How does a protein grip a surface where greasy side chains, exposed backbone and charges lie side by side? That was the problem posed by this site on L-threonylcarbamoyladenylate synthase from an unclassified Candidatus Kentron. Everything we will follow here, structures and outcomes alike, was computed from predicted interfaces rather than measured.

The target was this sequence: MIVSSLPVAGESPKTIDFASKVIREGGFVIIPTDTTYAIAADATNEQAVRAVIGLKGRSASKAMSIIVSGYDEIERYADPNDRTRRIIRSLLPGPVTLLLPVNQDCTSLVCADKTVGIRIPKSEFCTALAKQTGVPLTATSANASGQPDTYILRDAIEQLGALGTQIAFAVDGGELPLHRPSTIIDLCGDESGYDRPRIVREGALSMEELMKKIDEC

The starting binder was this nanobody: EVQLVESGGGLVQPGGSLRLSCAASGRTLSDFISGWYRQAPGKGRELVAGISRDGDFTGYADSVKGRFTISRDNAKNTLYLQMNSLRPEDTAVYYCAFYGLPEDTTDGVPKTYWGQGTLVTVSS

Folding the sequences together gives this model.
């Protein structure tokens, strides 16, 4: 595993170029996000997605969360209604995962369930990496199964142990400040078109802040 | 298939130097991200150093930074670890590793190619 540290300030074009190359070649990278350290791979590469699932263990049936570079990519993978689009723009970028109904035209493994988890992290690194790769990135937490999320790269590497020997590259973003996972909100709605948001997990975005933003849409 | 053979281990005094070699055969070294791991008695394997396919990126564990240098010779298809200012805590079996491509899997799990290891003992 190669480890590269992000600077405290300024750009990291060499690190982004190399991470992008690894991902485009079907490899894995441990990356810092606005919430946790994550394992990033090319979410459109079927072999890479299966390999991430195999690395994390037996949860092949779970919906895959993905990092996208901007709002335009969301509708390639999801099918939001007009109110949901306003909620998306209010909450993203941010420390939230949005569960959305899949786009029926999507044939990717990330669309294999009826829902897809969408992220645009509040992170210049994640935004630049997703844009540079030109594909959505997997957003699986860099932790051992059943263990706490990681906010320091050393903890991620230690938790992964022998499994970490299958990860070629890691980006050290230092200690991640929020020390909480993403807030997960389900925006799928029901058959009547009633789209009352359902909070699946309160994380880094508090319930109060979340409801305030949603009520303004 | 990739086959990896480490050499250059041995007994050395504290403050001494060794150069480890990893000769690769069956595939080209520059097609892989590669590195060195070590395993001390009673411990798991830990990262020591890594190098990118084109050699542009190198990375080191904090415990070896400034003392160890990873390099390679593509003409000889060989990966190196230069170890300077050796300490007793560097005593371990050293392994080279090549990170397999996504198509190089066993039962859907990504494959890493390992050598058999070479023992380094740092003792007076």
């Amino acid at each position: 595993m190669i480890v590269s540290s992000l600077p405290v300030a300024g750009e990291s074009p060499k690190t982004i170029d190399f991470a992008s190359k690894v991902i485009r070649e079907g490899g894995f990278v441990i990356i810092p996000t606005d919430t946790t350290y994550a394992i990033a791979a090319d979410a459109t590469n079927e072999q890479a997605v299966r390999a991430v699932i195999g690395l994390k263990g037996r949860s092949a049936s779970k919906a895959m969360s993905i990092i996208v570079s901007g709002y335009d990519e969301i509708e390639r993978y999801a099918d939001p209604n007009d109110r949901t689009r306003r909620i998306i723009r209010s909450l993203l970028p941010g420390p939230v995962t949005l569960l959305l109904p899949v786009n029926q035209d999507c044939t990717s493994l990330v669309c294999a369930d009826k829902t897809v988890g969408i992220r645009i992290p509040k992170s210049e690194f994640c935004t630049a990496l997703a844009k540079q790769t030109g594909v959505p990135l997997t957003a699986t937490s860099a932790n051992a199964s059943g263990q706490p999320d990681t906010y320091i790269l050393r903890d991620a590497i230690e938790q992964l142990g022998a499994l970490g020997t299958q990860i070629a590259f890691a980006v050290d973003g230092g200690e991640l400040p929020l020390h909480r996972p993403s807030t997960i909100i389900d925006l799928c709605g029901d058959e009547s078109g009633y789209d009352r948001p359902r909070i699946v997990r309160e994380g880094a975005l508090s319930m109060e802040e979340l409801m305030k933003k949603i009520d303004e849409c | 298939e990739v086959q990896l053979v480490e050499s250059g281990g041995g007994l050395v005094q504290p403050g001494g130097s060794l150069r480890l070699s990893c000769a690769a055969s069956g595939r080209t070294l520059s097609d892989f991200i590669s590195g060195w791991y070590r395993q001390a008695p009673g411990k798991g394997r830990e990262l020591v150093a890594g190098i990118s396919r084109d050699g542009d990126f190198t990375g080191y564990a904090d415990s070896v930074k400034g003392r160890f240098t990873i390099s390679r010779d593509n003409a000889k298809n060989t990966l190196y670890l230069q170890m300077n200012s050796l300490r007793p805590e560097d005593t371990a079996v050293y392994y080279c590793a090549f990170y397999g491509l996504p198509e190089d899997t066993t039962d859907g799990v990504p494959k890493t190619y390992w050598g058999q290891g070479t023992l380094v003992t740092v003792s007076s």

Numbering runs sequentially along each chain, with no antibody scheme. At the outset, the binder's CDR2 covered a hydrophobic patch around target Ile2, Phe18 and Phe169, and made salt bridges to target Lys21 and Glu25. CDR3 lay along target Thr165 to Ala168 and reached across to target Phe28 and Ala51.

## Trial 1: S30R and Y99N

Let's begin with S30R in CDR1 and Y99N in CDR3. Ser30 had no lasting contact, while Tyr99 lay against target Met1, Thr165, Ile167 and Ala168 and hydrogen-bonded to the Met1 backbone.

The predicted interface after these swaps was more stable, and both were kept. Asn99 gave up the packing but bonded to the backbones of target Met1 and Thr165, while Arg30 found no regular partner. A smaller residue may have suited position 99, though neither swap was tested alone.

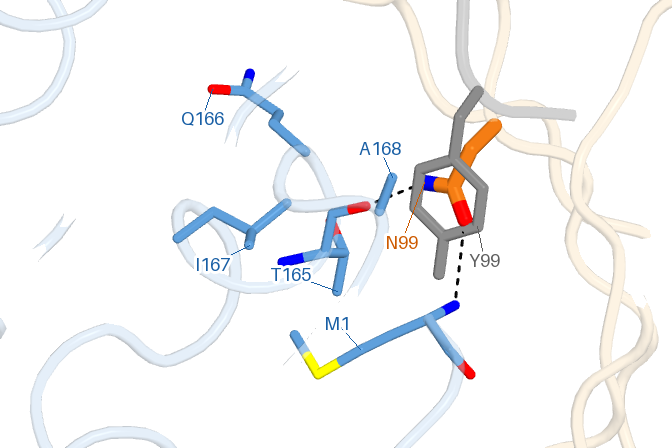
Y99N is shown with the old side chain gray, the new one orange, and target Met1 and Thr165 to Ala168 blue. In every panel, a dashed line is a polar contact in that particular model; the text goes by what most predictions agree on, which may be fewer bonds.

## Trial 2: N99Y and P110L

Next came N99Y and P110L, both in CDR3. Asn99 held those backbone bonds, and Pro110 rested on target Phe28.

The variant was predicted to bind far less strongly than the best design so far, and was dropped. It could not be placed reliably on the target. Restoring a bulky ring while removing proline's backbone constraint may have distorted the loop.

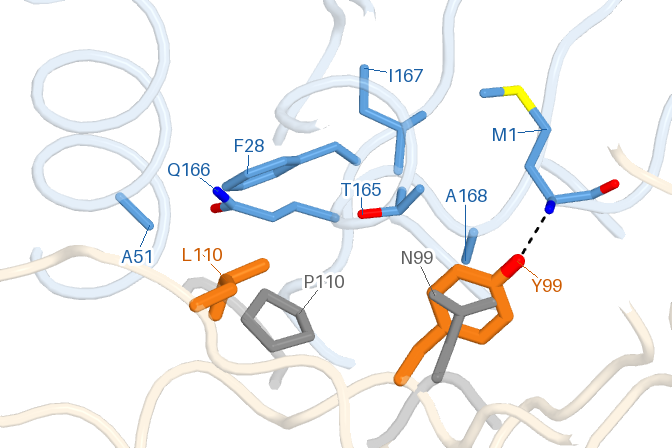
N99Y and P110L appear with target Met1, Phe28, Ala51 and Thr165 to Ala168.

## Trial 3: L101K and E103R

L101K and E103R made CDR3 more positive. Neither Leu101 nor Glu103 had touched the target consistently.

For this pair, computed binding was higher, making it the best design so far. The new side chains made no lasting contact either. Elsewhere, binder Thr106 gained a backbone hydrogen bond to target Gln47, but Asn99 lost target Met1, Pro110 lost target Phe28, and binder Asp62 approached the like-charged target Asp172. These mixed changes did not explain the gain.

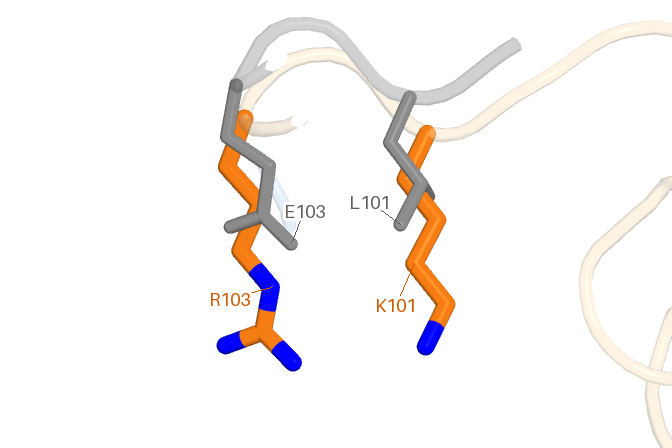
L101K and E103R are shown with no target residue near enough to draw.

## Trial 4: N99Y and K111T

Now N99Y was paired with K111T in CDR3. Asn99 bonded to the backbone of target Thr165, and Lys111 had no regular partner.

The swaps sharply lowered predicted affinity and were discarded. The binder shifted, with Tyr99 meeting target Gly27 and Gln166 to Ala168, and Thr111 bonding to target Thr165. Meanwhile, binder Phe57 lost target Lys14 and Thr15. Making room for tyrosine may therefore have cost packing elsewhere.

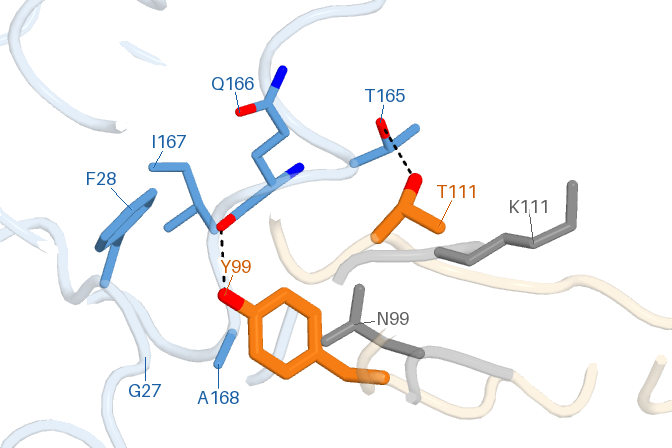
N99Y and K111T appear beside target Gly27, Phe28 and Thr165 to Ala168.

## Trial 5: I51F and F57K

Turn to CDR2, with I51F and F57K. Ile51 only grazed target Ile2, whereas Phe57 nestled among target Ile2, Ser4, Lys14, Thr15, Phe18 and Phe169.

The modelled interface was far less stable, and the pair was set aside. No dependable binding arrangement emerged. Lysine was probably a poor substitute for an aromatic ring here, since burying a charge is costly, although Phe51 may have contributed.

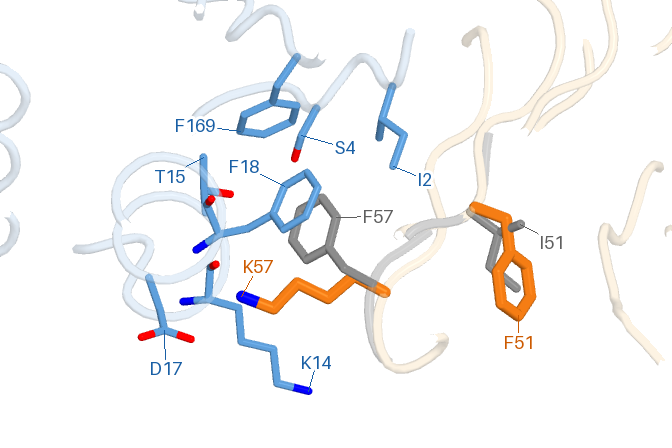
I51F and F57K are overlaid on the earlier pose, near target Ile2, Lys14, Phe18 and Phe169.

## Trial 6: G50M and G108K

G50M and G108K added side chains where there had been none. Gly50 in CDR2 brushed target Met1 and Ile2, and Gly108 in CDR3 skimmed target Gly26, Phe28, Gln47 and Ala51.

This variant was expected to bind much less strongly and was not kept. Its position on the target was uncertain. Light contact at a glycine can mean there is no room for more, which may have applied at either site.

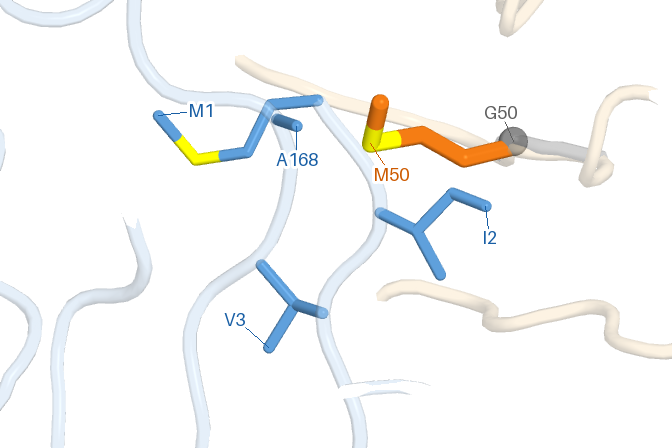
G50M is overlaid on the earlier pose beside target Met1, Ile2, Val3 and Ala168.

## Trial 7: R53K and P102L

Consider R53K in CDR2 with P102L in CDR3. Arg53 formed a salt bridge with target Glu25, and Pro102 leaned on target Glu25 and Gly26.

Predicted binding was much lower, so neither swap stayed. Lys53 kept the bridge, and Leu102 reached target Gly26, Gln47 and Ala48. Some earlier contacts returned, but Thr106 lost target Gln47 and binder Val109 lost target Gln166. Perhaps proline had helped shape CDR3, though the contacts left the cause open.

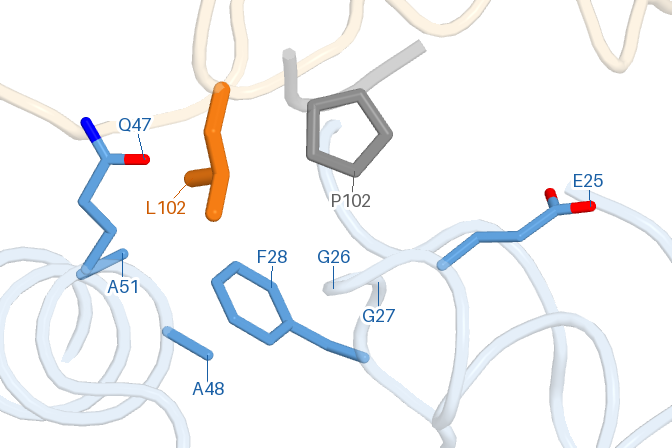
P102L appears with target Glu25 to Phe28, Gln47, Ala48 and Ala51.

## Trial 8: G50L and P102L

Here G50L accompanied P102L. Gly50 sat lightly against target Met1 and Ile2, and Pro102 rested on target Glu25 and Gly26.

Together they greatly lowered computed affinity and were dropped. The complex was too uncertain to read contacts from. Leu50 may have crowded the target's amino terminus, but P102L had already appeared in a weaker variant.

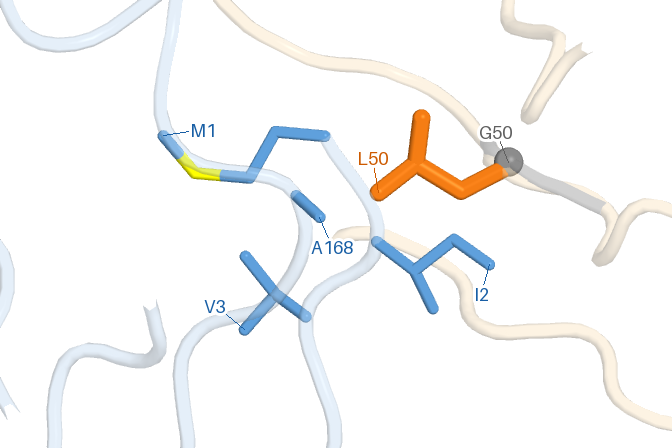
G50L is laid onto the earlier pose near target Met1, Ile2, Val3 and Ala168.

## Trial 9: G50N and G59V

G50N and G59V both fell in CDR2. Gly50 grazed target Met1 and Ile2, as Gly59 did target Ile2 and Val3.

The interface was predicted to be far less stable, leaving the best design so far unchanged. No reliable pose was found. Both glycines faced the start of the target chain, where added bulk may have prevented a close approach.

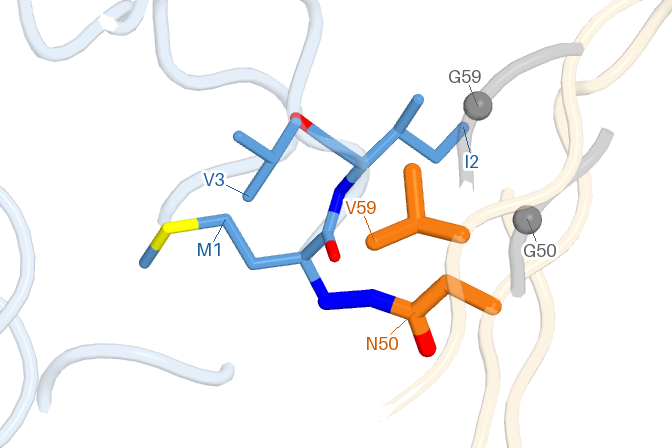
G50N and G59V are shown with target Met1, Ile2 and Val3.

## Trial 10: G50Y and T105G

G50Y added a ring in CDR2, and T105G removed a side chain in CDR3. Gly50 just reached target Met1 and Ile2, and Thr105 brushed target Gln47.

The variant was modelled as binding far less strongly and was discarded. It had no trustworthy placement. Crowding at position 50 was again plausible, as was a floppier CDR3.

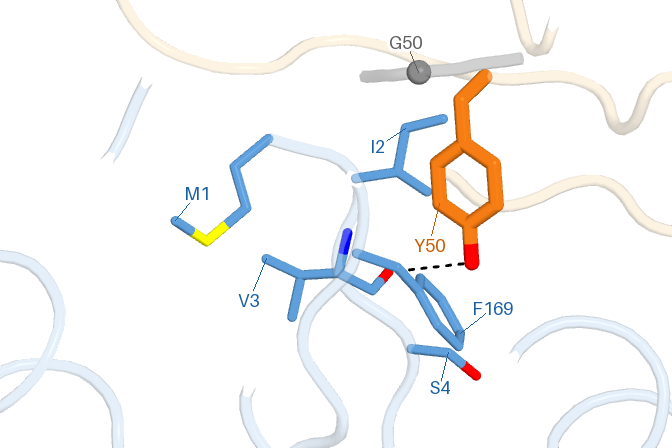
G50Y appears beside target Met1 to Ser4 and Phe169.

## Trial 11: G50R and G108L

Then came G50R and G108L. Gly50 lightly touched target Met1 and Ile2, and Gly108 skirted target Gly26, Phe28, Gln47 and Ala51.

Computed binding was far lower, and the swaps were left behind. Again the pose was unresolved. Hydrophobic, polar, aromatic and charged replacements for Gly50 had now fared alike, suggesting a problem of size, though each came with a second swap.

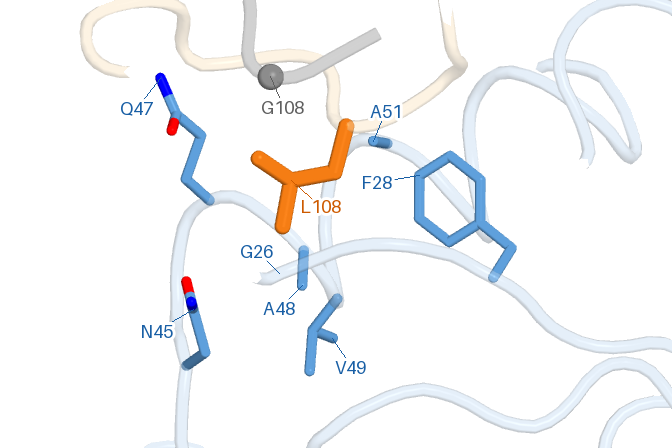
G108L is overlaid on the earlier pose near target Gly26, Phe28, Gln47 and Ala51.

## Trial 12: D56E and G108A

D56E in CDR2 and G108A in CDR3 each added one carbon. Asp56 made a salt bridge with target Lys21, while Gly108 skimmed the surface around target Gln47 and Ala51.

The pair steeply lowered predicted affinity and was not retained. Glu56 lost the bridge, and Ala108 only grazed target Gln47 and Ala51. Thr106 lost its bond to target Gln47, although Pro110 regained target Phe28. The salt bridge apparently depended on reach as well as charge, and the new methyl may have nudged CDR3.

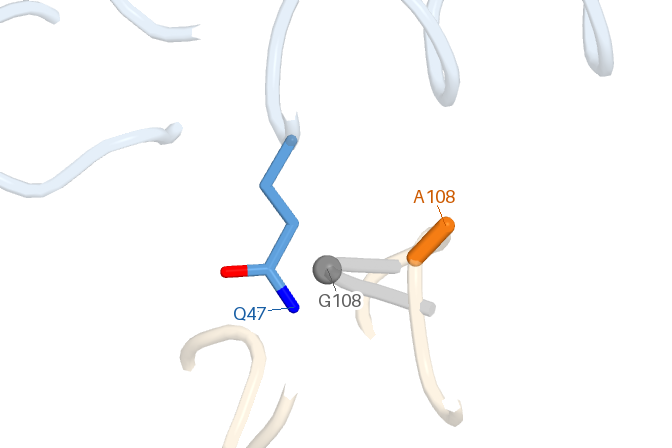
G108A is shown beside target Gln47.

## Trial 13: D31T and N99L

Now take D31T in CDR1 and N99L in CDR3. Asp31 had no lasting contact, and Asn99 bonded to the backbone of target Thr165.

The computed interface was more stable, and this became the best design so far. Leu99 traded the hydrogen bond for packing against target Gln166 and Ala168, while Thr31 had no regular partner. Pro110 gained target Gln166, and Asp62 no longer sat close to target Asp172. Leucine may have supplied nonpolar contact without tyrosine's bulk, though its share was not isolated.

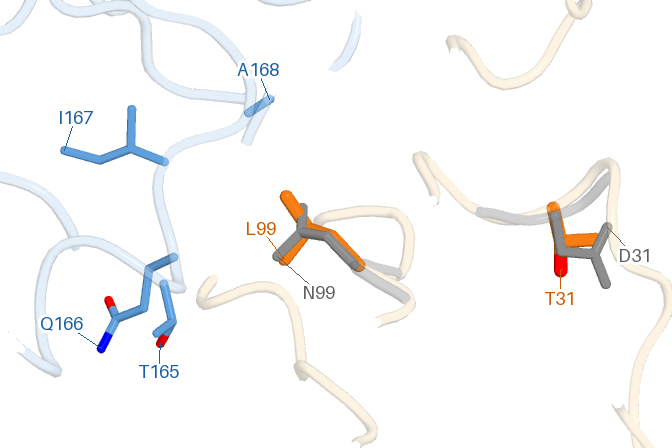
D31T and N99L are shown with target Thr165 to Ala168.

## Trial 14: D107N and P110I

D107N and P110I changed CDR3. Asp107 brushed target Gln47 and Ala51, and Pro110 lay against target Phe28 and Gln166.

The variant was predicted to bind much less strongly and was dropped. No dependable complex emerged. As with P110L, a hydrophobic side chain may have been unable to stand in for proline's ring, though losing Asp107 could also have mattered.

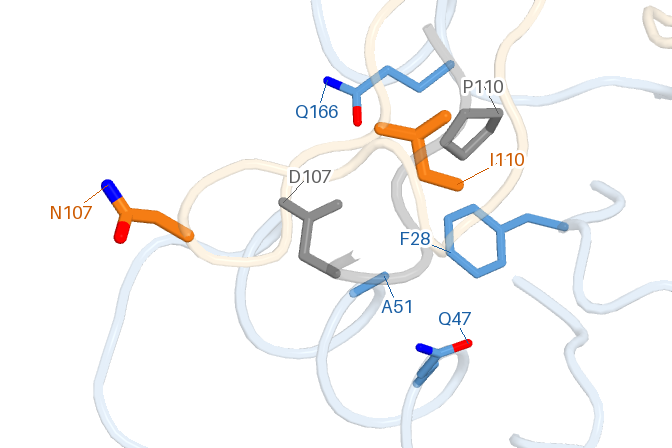
D107N and P110I appear with target Phe28, Gln47, Ala51 and Gln166.

## Trial 15: R53P and L99M

R53P in CDR2 came with L99M in CDR3. Arg53 paired with target Glu25, and Leu99 rested on target Gln166 and Ala168.

Modelled binding was far lower, and neither swap was kept. Pro53 met target Phe18, and Met99 met target Thr165 and Ala168. The binder shifted, and its framework Tyr37 and Leu47 lost target Met1. Removing the salt bridge and constraining CDR2 may have driven that movement.

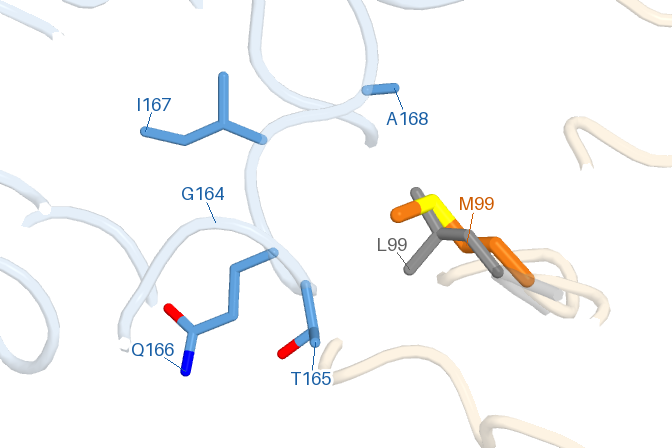
L99M is shown beside target Gly164 to Ala168.

## Trial 16: F57L and L99I

F57L in CDR2 and L99I in CDR3 exchanged one hydrophobic shape for another. Phe57 occupied the patch around target Phe18, and Leu99 touched target Gln166 and Ala168.

These swaps greatly lowered expected affinity and were discarded. Leu57 kept target Ile2, Lys14, Phe18 and Phe169 but lost Ser4 and Thr15, while Ile99 made only glancing contacts. Leucine probably covered less of the patch than the ring had, and isoleucine's branch near the backbone may have fitted poorly.

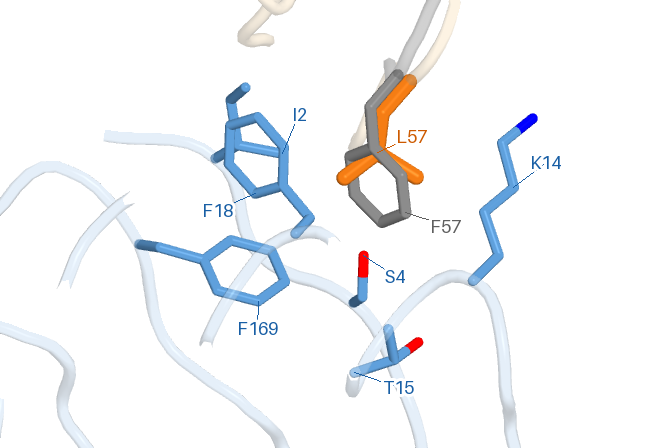
F57L appears among target Ile2, Ser4, Lys14, Thr15, Phe18 and Phe169.

## What this target wants

The overall best design came from trial 13. It carried S30R, D31T, Y99L, L101K and E103R, and was predicted to bind far better than the start.

Its sequence was: EVQLVESGGGLVQPGGSLRLSCAASGRTLRTFISGWYRQAPGKGRELVAGISRDGDFTGYADSVKGRFTISRDNAKNTLYLQMNSLRPEDTAVYYCAFLGKPRDTTDGVPKTYWGQGTLVTVSS

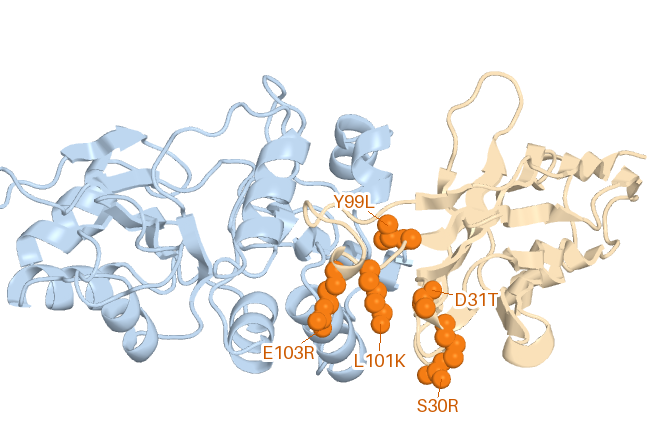
The whole final complex shows the target in pale blue and the binder in pale orange, with side chains that differ from the start as orange spheres.

So what did the predictions favor? Because swaps came in pairs, each preference remains an inference. In the binder's CDR2, they favored aromatic Phe57 on the target's hydrophobic patch, with Arg53 and Asp56 reaching target Glu25 and Lys21, respectively. In CDR3, they favored leucine at 99 against target Gln166 and Ala168, and prolines at 102 and 110 against target Gly26 and Phe28. Binder Ile33, Tyr37 and Leu47 held the target's amino-terminal stretch, and Thr106 and Thr112 supplied hydrogen bonds, though none of these was varied.

The predictions argued against adding side chains at binder Gly50 or Gly108, and more tentatively Gly59. They also disfavored replacing the contacting prolines, removing the ring at 57, or returning tyrosine to 99. Even swaps that preserved charge or hydrophobicity appeared in far weaker predicted binders, so this surface seemed to ask for a particular length and shape as well as matching chemistry.